# Designing a minibinder for a colicin/pyocin immunity protein

The target is a Bacteroidota protein, or possibly one domain of it, annotated as a colicin/pyocin immunity protein.

Target sequence: MKKEHQIILDLIASYLEQKPDQRFGQALFNLNVNEFQETIDPRNPNYNIRDIHGDNDLEIIERIKNRLNLMNS

Starting binder, 94 residues: MSIKEKLKNKKEKKKILKNAIKFEKETLDKTLTQKEFVKELGKKLDNLSEEDVYDVLEVLIKEGYIKVKAGQINGYYKAIRIEIIKKKIKKLKQ

Here is the predicted structure of the unmutated complex.
């Protein structure tokens, strides 16, 4: 298995062990795998779906790690 | 005095940001709709009204202290988050 893919899978698995009641899609969402769109006007949020098809694996790893660090601090 | 005018005061701004930081941490593993986000943030900010919450968000976004991010979980459920810009907060405390 590619090293970056194994890292991503291990991070997600570790989170799900701590949050076993979350659905898999919710976990990806809370771990920031999909990353939300920035909103300039909070009264009219930008709900556009962000396509991660072009994100490299290191960017995804960094987002997950940053999210986990905030959760655990 | 409006909440926007209160946010010109450095002490009041620091107080609001301290509570916004707590809110970010408490909601990291949650998916909140816009209505839930505004309601719960209002409670955290000393029971601010919905309009006051939006005014706070506008000021803090414009000044670079926070980002507000939104997305769709599926075609029917929309969610919204707050992100604290820690570098900007650090400068304010100096």
């Amino acid at each position: 298995m590619k090293k970056e893919h194994q890292i991503i899978l291990d991070l997600i698995a570790s989170y799900l062990e701590q949050k076993p009641d979350q659905r898999f899609g919710q976990a990806l969402f809370n771990l920031n795998v999909n990353e939300f769109q920035e909103t300039i006007d909070p009264r009219n949020p930008n709900y556009n779906i962000r396509d991660i098809h072009g994100d490299n694996d290191l960017e995804i790893i960094e987002r997950i790690k940053n999210r986990l660090n905030l959760m655990n601090s | 005095m409006s909440i926007k005018e209160k946010l010109k005061n450095k002490k009041e701004k620091k107080k609001i940001l301290k509570n916004a930081i707590k809110f970010e941490k408490e909601t990291l593993d949650k998916t909140l709709t816009q209505k839930e986000f505004v309601k719960e943030l209002g409670k955290k900010l000393d029971n601010l009204s919905e309009e006051d919450v939006y005014d706070v968000l506008e000021v803090l976004i414009k000044e670079g202290y926070i980002k507000v991010k939104a997305g769709q979980i599926n075609g029917y459920y929309k969610a919204i988050r707050i992100e604290i810009i820690k570098k900007k907060i650090k400068k304010l405390k100096q």

The site centres on a long target loop, roughly Asn32 to Ile49, flanked by helical residues including Phe29, Arg67, Leu70 and Met71. Nothing here is measured: all structures and binding effects are computational predictions. Each mutant is built on the running best, initially the starting binder, and compared with it.

## V68S + K69F

Our model suggests that V68S + K69F hinders recognition of the target. On the binder's first strand, Ser68 keeps the backbone pairing with target Thr39 but trades valine's nonpolar contact for a hydrogen bond. Phe69 lies along the target loop without lysine's salt bridge to target Glu35. Either loss could matter.

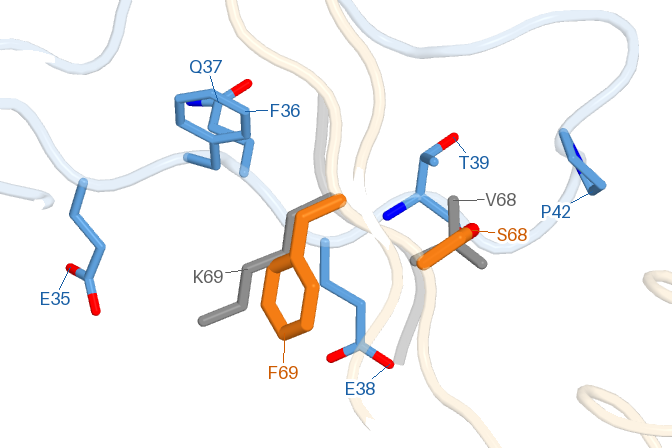
V68S + K69F beside target Glu35 to Thr39, with old side chains gray, new ones orange and target residues blue. Only one of the repeated predictions is pictured each time, with dashes for its possible hydrogen bonds; the text follows the consensus of the predictions, so the two can differ.

## D29L + Y54F

Here's my read on D29L + Y54F: probably a gain in affinity. Binder loop residue 29 gives up a salt bridge to target Lys19 and rests against target Asn30, where leucine may be cheaper to bury than aspartate. In helix 4, Phe54 covers target Pro42 and Arg43 as tyrosine did. Binder Gln34 shifts its hydrogen bonding from target Tyr47 to the backbone of those two residues. This mutant becomes the running best.

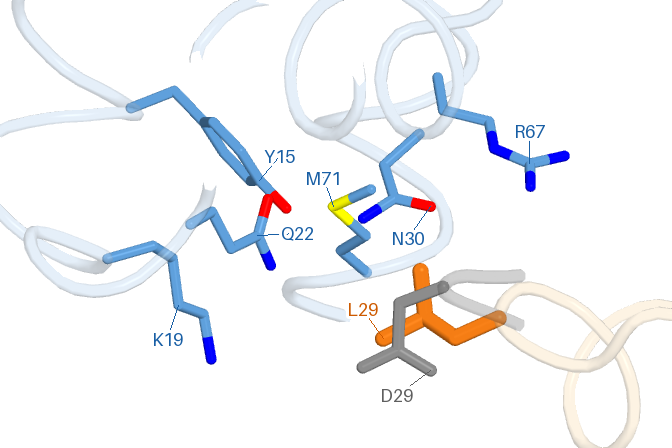
D29L with target Lys19, Asn30 and Met71.

## I61V + R81F

Binding after I61V + R81F is predicted to be weaker. The shorter Val61, in helix 4, only grazes target Pro42. On strand 2, Phe81 keeps arginine's contacts with target Phe29 and Phe36 and removes a positive charge near target Arg67. That relief may be outweighed by looser packing around the proline.

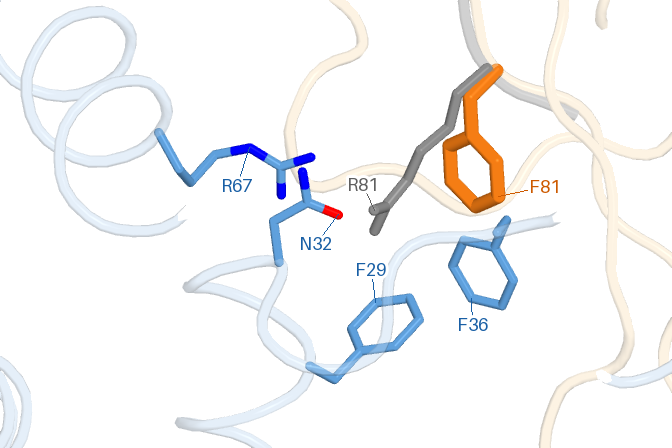
R81F with target Phe29, Phe36 and Arg67.

## E24R + K67R

Introduced into this binder, E24R + K67R is a large predicted setback. Arg24, in helix 2, nearly loses the contact glutamate made with target Leu70, and binder Lys25 no longer hydrogen-bonds to the backbone of target Ser73. The binder's new Arg67 meets target Glu38 just as lysine did, so suspicion falls on position 24.

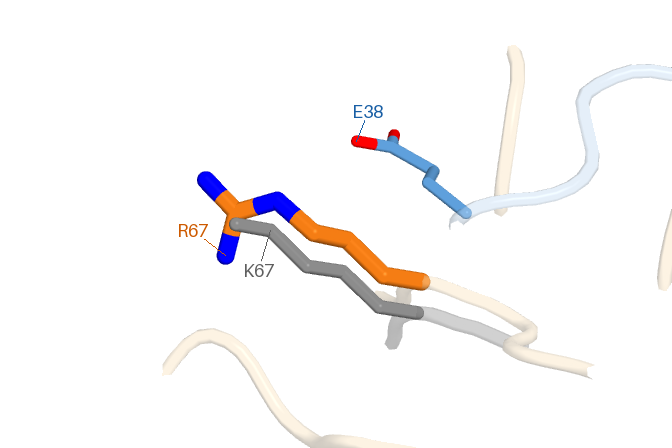
K67R beside target Glu38.

## Q34R + L57Y

Seemingly, the Q34R + L57Y variant's predicted affinity is far lower than that of the running best. In helix 3, Arg34 keeps glutamine's hydrogen bond to the backbone of target Arg43 but loses the one to Pro42. Tyr57 touches that proline, as leucine did. Both are bulkier and may crowd this turn, though the contacts hardly explain so large a drop.

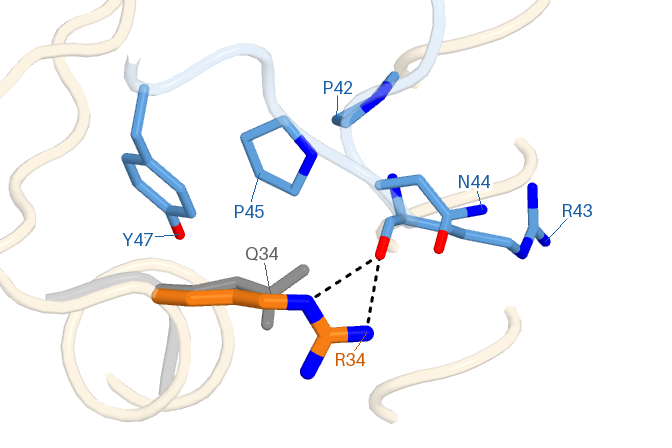
Q34R with target Pro42, Arg43 and Pro45.

## L29F + K69A

Our model suggests that L29F + K69A severely hinders recognition. The binder's new Phe29 leaves target Asn30 for Tyr15, Lys19 and Met71. Ala69 is too short to replace lysine, which runs along target Glu35 to Glu38 and pairs with Glu35. Stripping away that surface is a plausible cause.

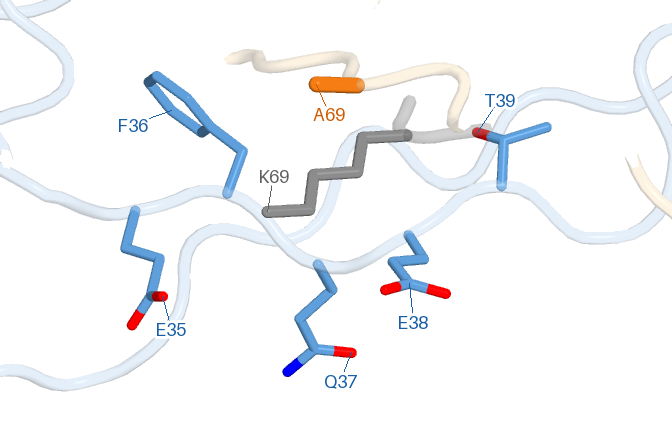
K69A beside target Glu35 to Thr39.

## L57I + K67H

My read on L57I + K67H: probably no real difference in predicted affinity. Binder Ile57 preserves the nonpolar contact with target Pro42, and His67 stays against target Glu38, adding a hydrogen bond. Both positions appear to allow some variation, but the swaps are not kept.

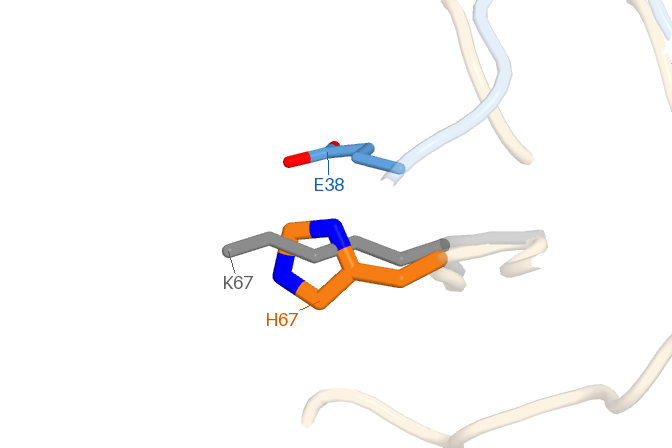
K67H beside target Glu38.

## E24A + L29K

Binding after E24A + L29K is expected to be weaker. Binder Ala24 no longer reaches target Leu70, and Lys29 exchanges contact with target Asn30 for a backbone hydrogen bond to target Arg67. Neighbouring binder Leu28 loses its packing against target Arg67 and Met71, suggesting that this whole edge loosens.

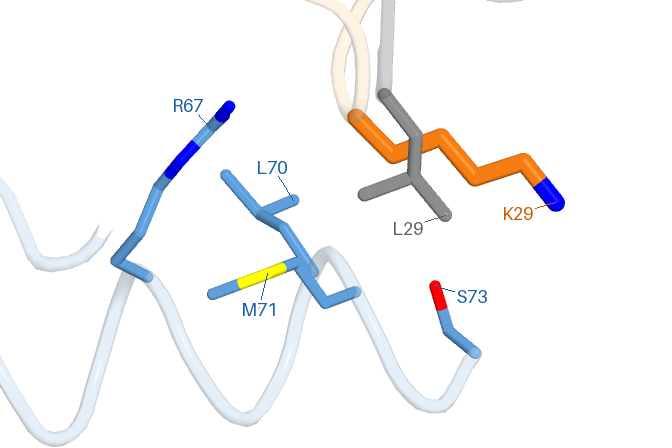
L29K near target Arg67, Leu70 and Met71, with the old binder laid onto the new pose.

## E51A + E58D

In this binder, E51A + E58D is a neutral change for predicted binding. Ala51 gives up a salt bridge to target Arg43, while Asp58 keeps its own but loses contact with target Pro42. With binder Asp55 also serving that arginine, helix 4 may have acid to spare. The running best stays.

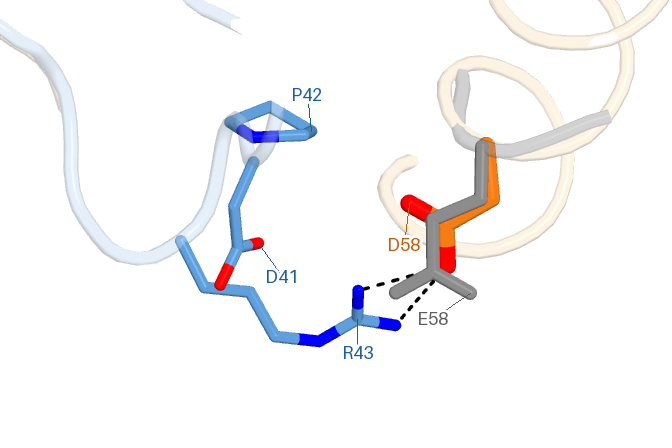
E58D with target Asp41, Pro42 and Arg43.

## L28K + Q34E

The L28K + Q34E variant's computed affinity is far lower. Binder Leu28 nestles against target Arg67, Leu70 and Met71, whereas lysine retains side-chain contact only with Leu70. Glu34 loses glutamine's hydrogen bonds to the target backbone, as expected if these need a donor, which a carboxylate lacks.

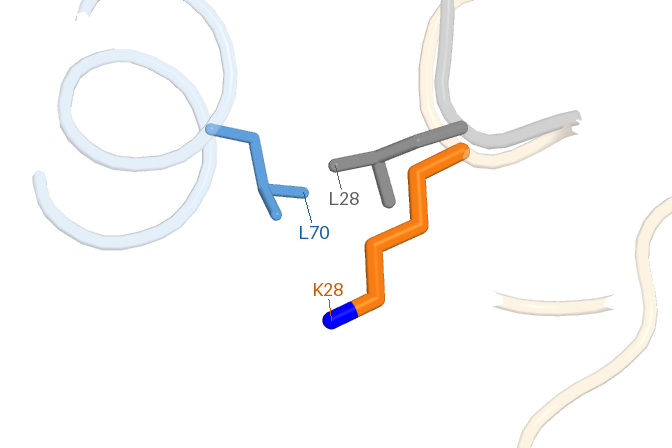
L28K beside target Leu70, with the old binder laid onto the new pose.

## L28K + K78D

Our model suggests that L28K + K78D greatly hinders recognition. Binder Asp78, on strand 2, still touches target Tyr47, while Lys28 again loses packing against target Arg67 and Met71. The shared swap is the likelier culprit: a positive charge is ill suited to a largely nonpolar patch beside an arginine.

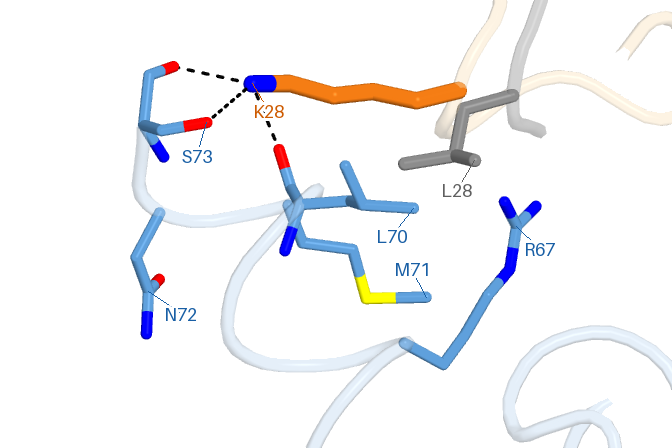
L28K with target Arg67, Leu70 and Met71.

## A70E + R81V

Here's my read on A70E + R81V: probably a large loss in affinity. Binder Glu70 reaches target Pro45 but loses alanine's backbone pairing with target Gln37, which helps hold strand 1 to the loop. Binder Val81 falls short of target Phe29 and Phe36. Both changes could contribute.

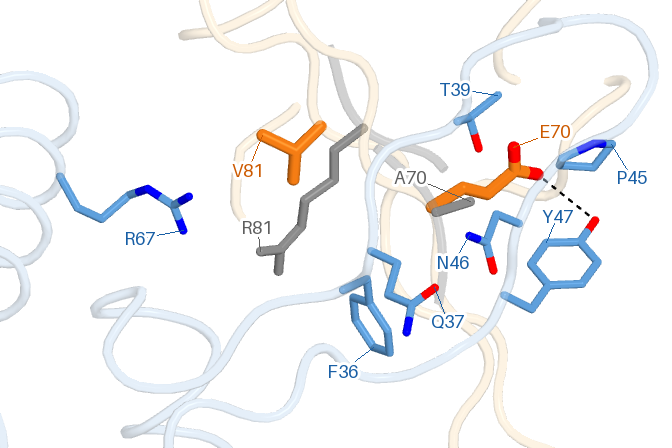
A70E + R81V with target Phe36, Gln37, Pro45, Tyr47 and Arg67.

## A70Q + R81D

Binding after A70Q + R81D is predicted to be much weaker. Binder Gln70 hydrogen-bonds to target Thr39, but the backbone pairing with Gln37 again disappears. Binder Asp81 forms a salt bridge with target Arg67 while losing the target's Phe29 and Phe36. A favorable charge pair apparently cannot offset these losses.

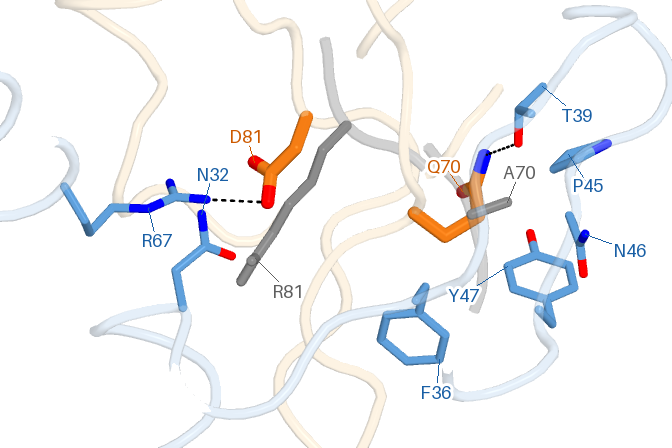
A70Q + R81D with target Phe36, Thr39, Tyr47 and Arg67.

## L28G + A70E

Introduced together, L28G + A70E is a major setback for modelled binding. Binder Gly28 keeps the backbone hydrogen bond to target Arg67 but has no side chain to fill leucine's place. This time binder Glu70 retains the pairing with target Gln37 and adds hydrogen bonds, so broken pairing cannot explain every loss involving position 70.

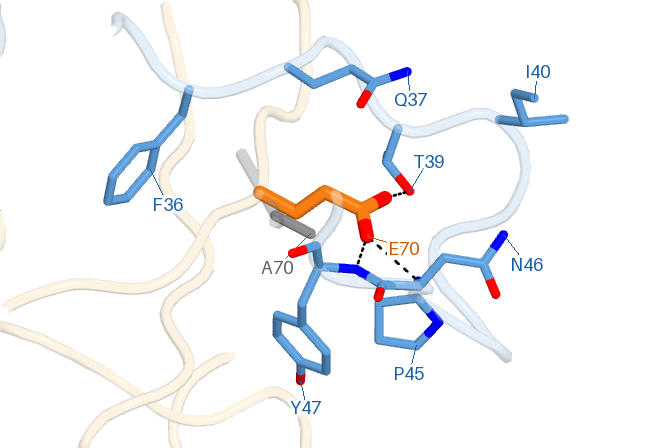
A70E with target Gln37, Thr39, Asn46 and Tyr47.

## E26I + F54Y

Seemingly, E26I + F54Y leaves predicted affinity about the same. Binder position 26 makes no lasting target contact with either side chain, and the restored Tyr54 covers target Pro42 and Arg43 like phenylalanine. This hints that D29L supplied most of the earlier gain. Neither swap is kept.

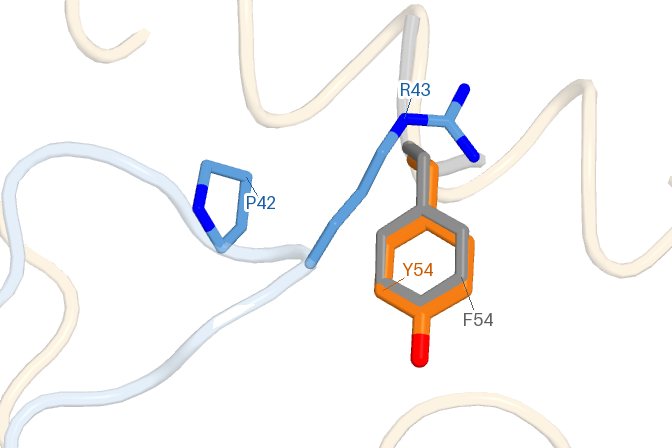
F54Y with target Pro42 and Arg43.

## L28G + K69F

Our model suggests that L28G + K69F strongly hinders recognition. Binder Gly28 makes no lasting contact, and its neighbours at 24, 25 and 29 lose their holds on target Leu70, Ser73 and Asn30. Phe69 stays on the loop without the salt bridge to target Glu35. Leu28 looks increasingly like an anchor.

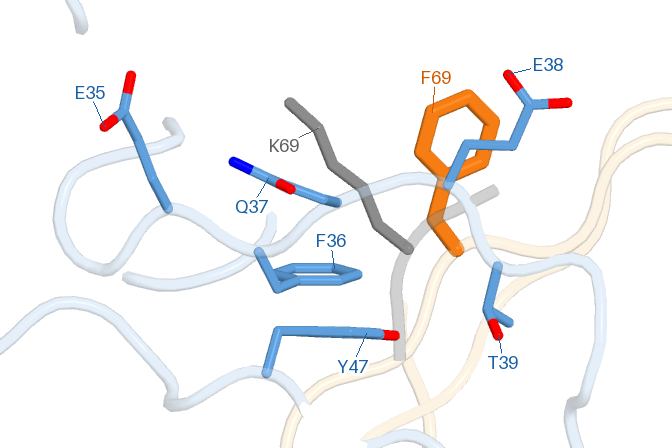
K69F beside target Glu35 to Thr39 and Tyr47.

## K69F + Q72S

My read on K69F + Q72S: probably little change in computed affinity. Binder Phe69 spans target Glu35 to Glu38, as lysine does, and Ser72 keeps glutamine's hydrogen bond to target Tyr47 while adding backbone pairing. Unless serine compensates, the salt bridge is dispensable, which points to V68S and L28G in the earlier K69F mutants. The running best stays.

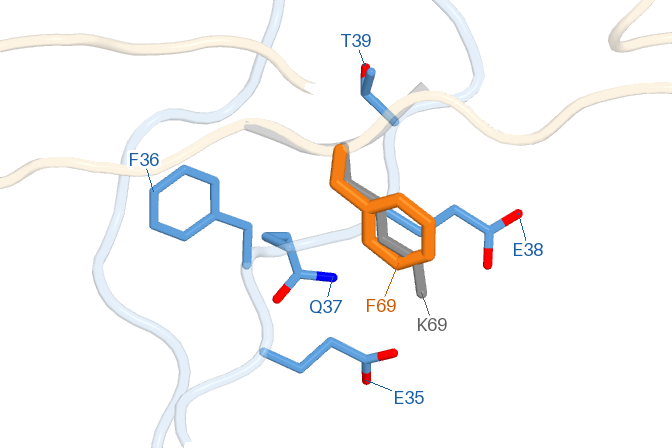
K69F beside target Glu35 to Thr39.

## K67R + R81E

Binding after K67R + R81E is predicted to be stronger. Binder Arg67 keeps the contact with target Glu38. Binder Glu81 replaces a like-charge encounter with a salt bridge to target Arg67 and, unlike aspartate, still reaches target Phe36. That charge reversal is the likely source of the gain, though it is not tested alone. This mutant becomes the running best.

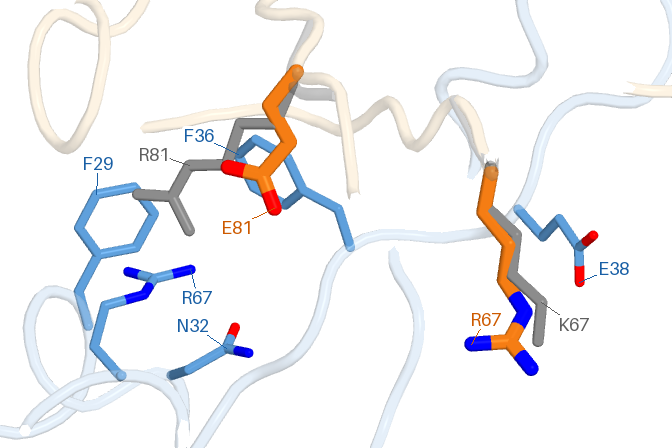
K67R + R81E with target Phe36, Glu38 and Arg67.

## E24K + E51D

Introduced into this binder, E24K + E51D is a predicted setback. Binder Asp51 preserves the salt bridge to target Arg43. Lys24 still touches target Leu70 but brings positive charge near target Arg67, and binder Lys25 loses its hydrogen bond to target Ser73. Repulsion is a reasonable explanation.

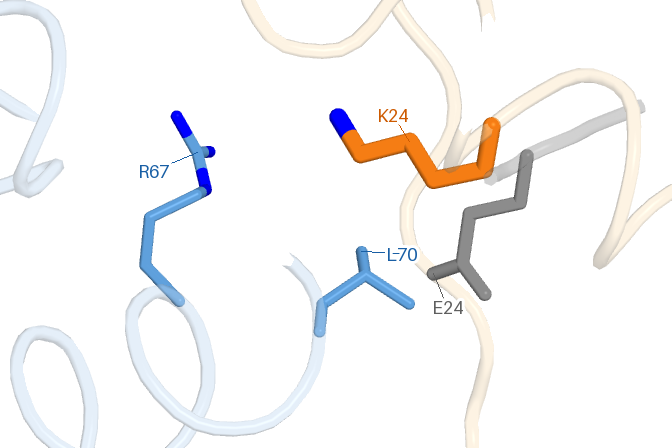
E24K with target Arg67 and Leu70.

## The resulting design

The overall best carries D29L + Y54F + K67R + R81E. It is predicted to bind far better than the start, with a confidently modelled interface.

Final sequence: MSIKEKLKNKKEKKKILKNAIKFEKETLLKTLTQKEFVKELGKKLDNLSEEDVFDVLEVLIKEGYIRVKAGQINGYYKAIEIEIIKKKIKKLKQ

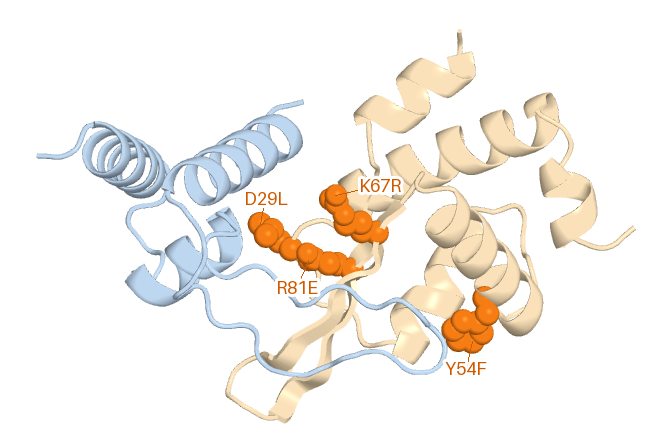
The final complex, target pale blue and binder pale orange, with side chains that differ from the start as orange spheres.

## What this target wants

Because the swaps come in pairs, preferences at single positions are inferences. Near target Arg67, Leu70 and Met71, the predictions favor leucines at binder positions 28 and 29, with glutamates at 24 and 81. Glu81 is long enough to serve both target Arg67 and Phe36. Avoid positive charge in this region, and avoid glycine at 28.

Along target Glu35 to Thr39, they favor backbone pairing through binder Val68 and a small Ala70, plus a side chain at 69 large enough to cover the loop. Binder position 67 accepts lysine, arginine or histidine.

Around target Pro42 and Arg43, they favor binder Gln34 as a hydrogen-bond donor, an aromatic ring at 54, leucine or isoleucine at 57, isoleucine at 61 and nearby acids, though Glu51 appears expendable. Avoid trading this close packing or backbone pairing for an extra polar contact.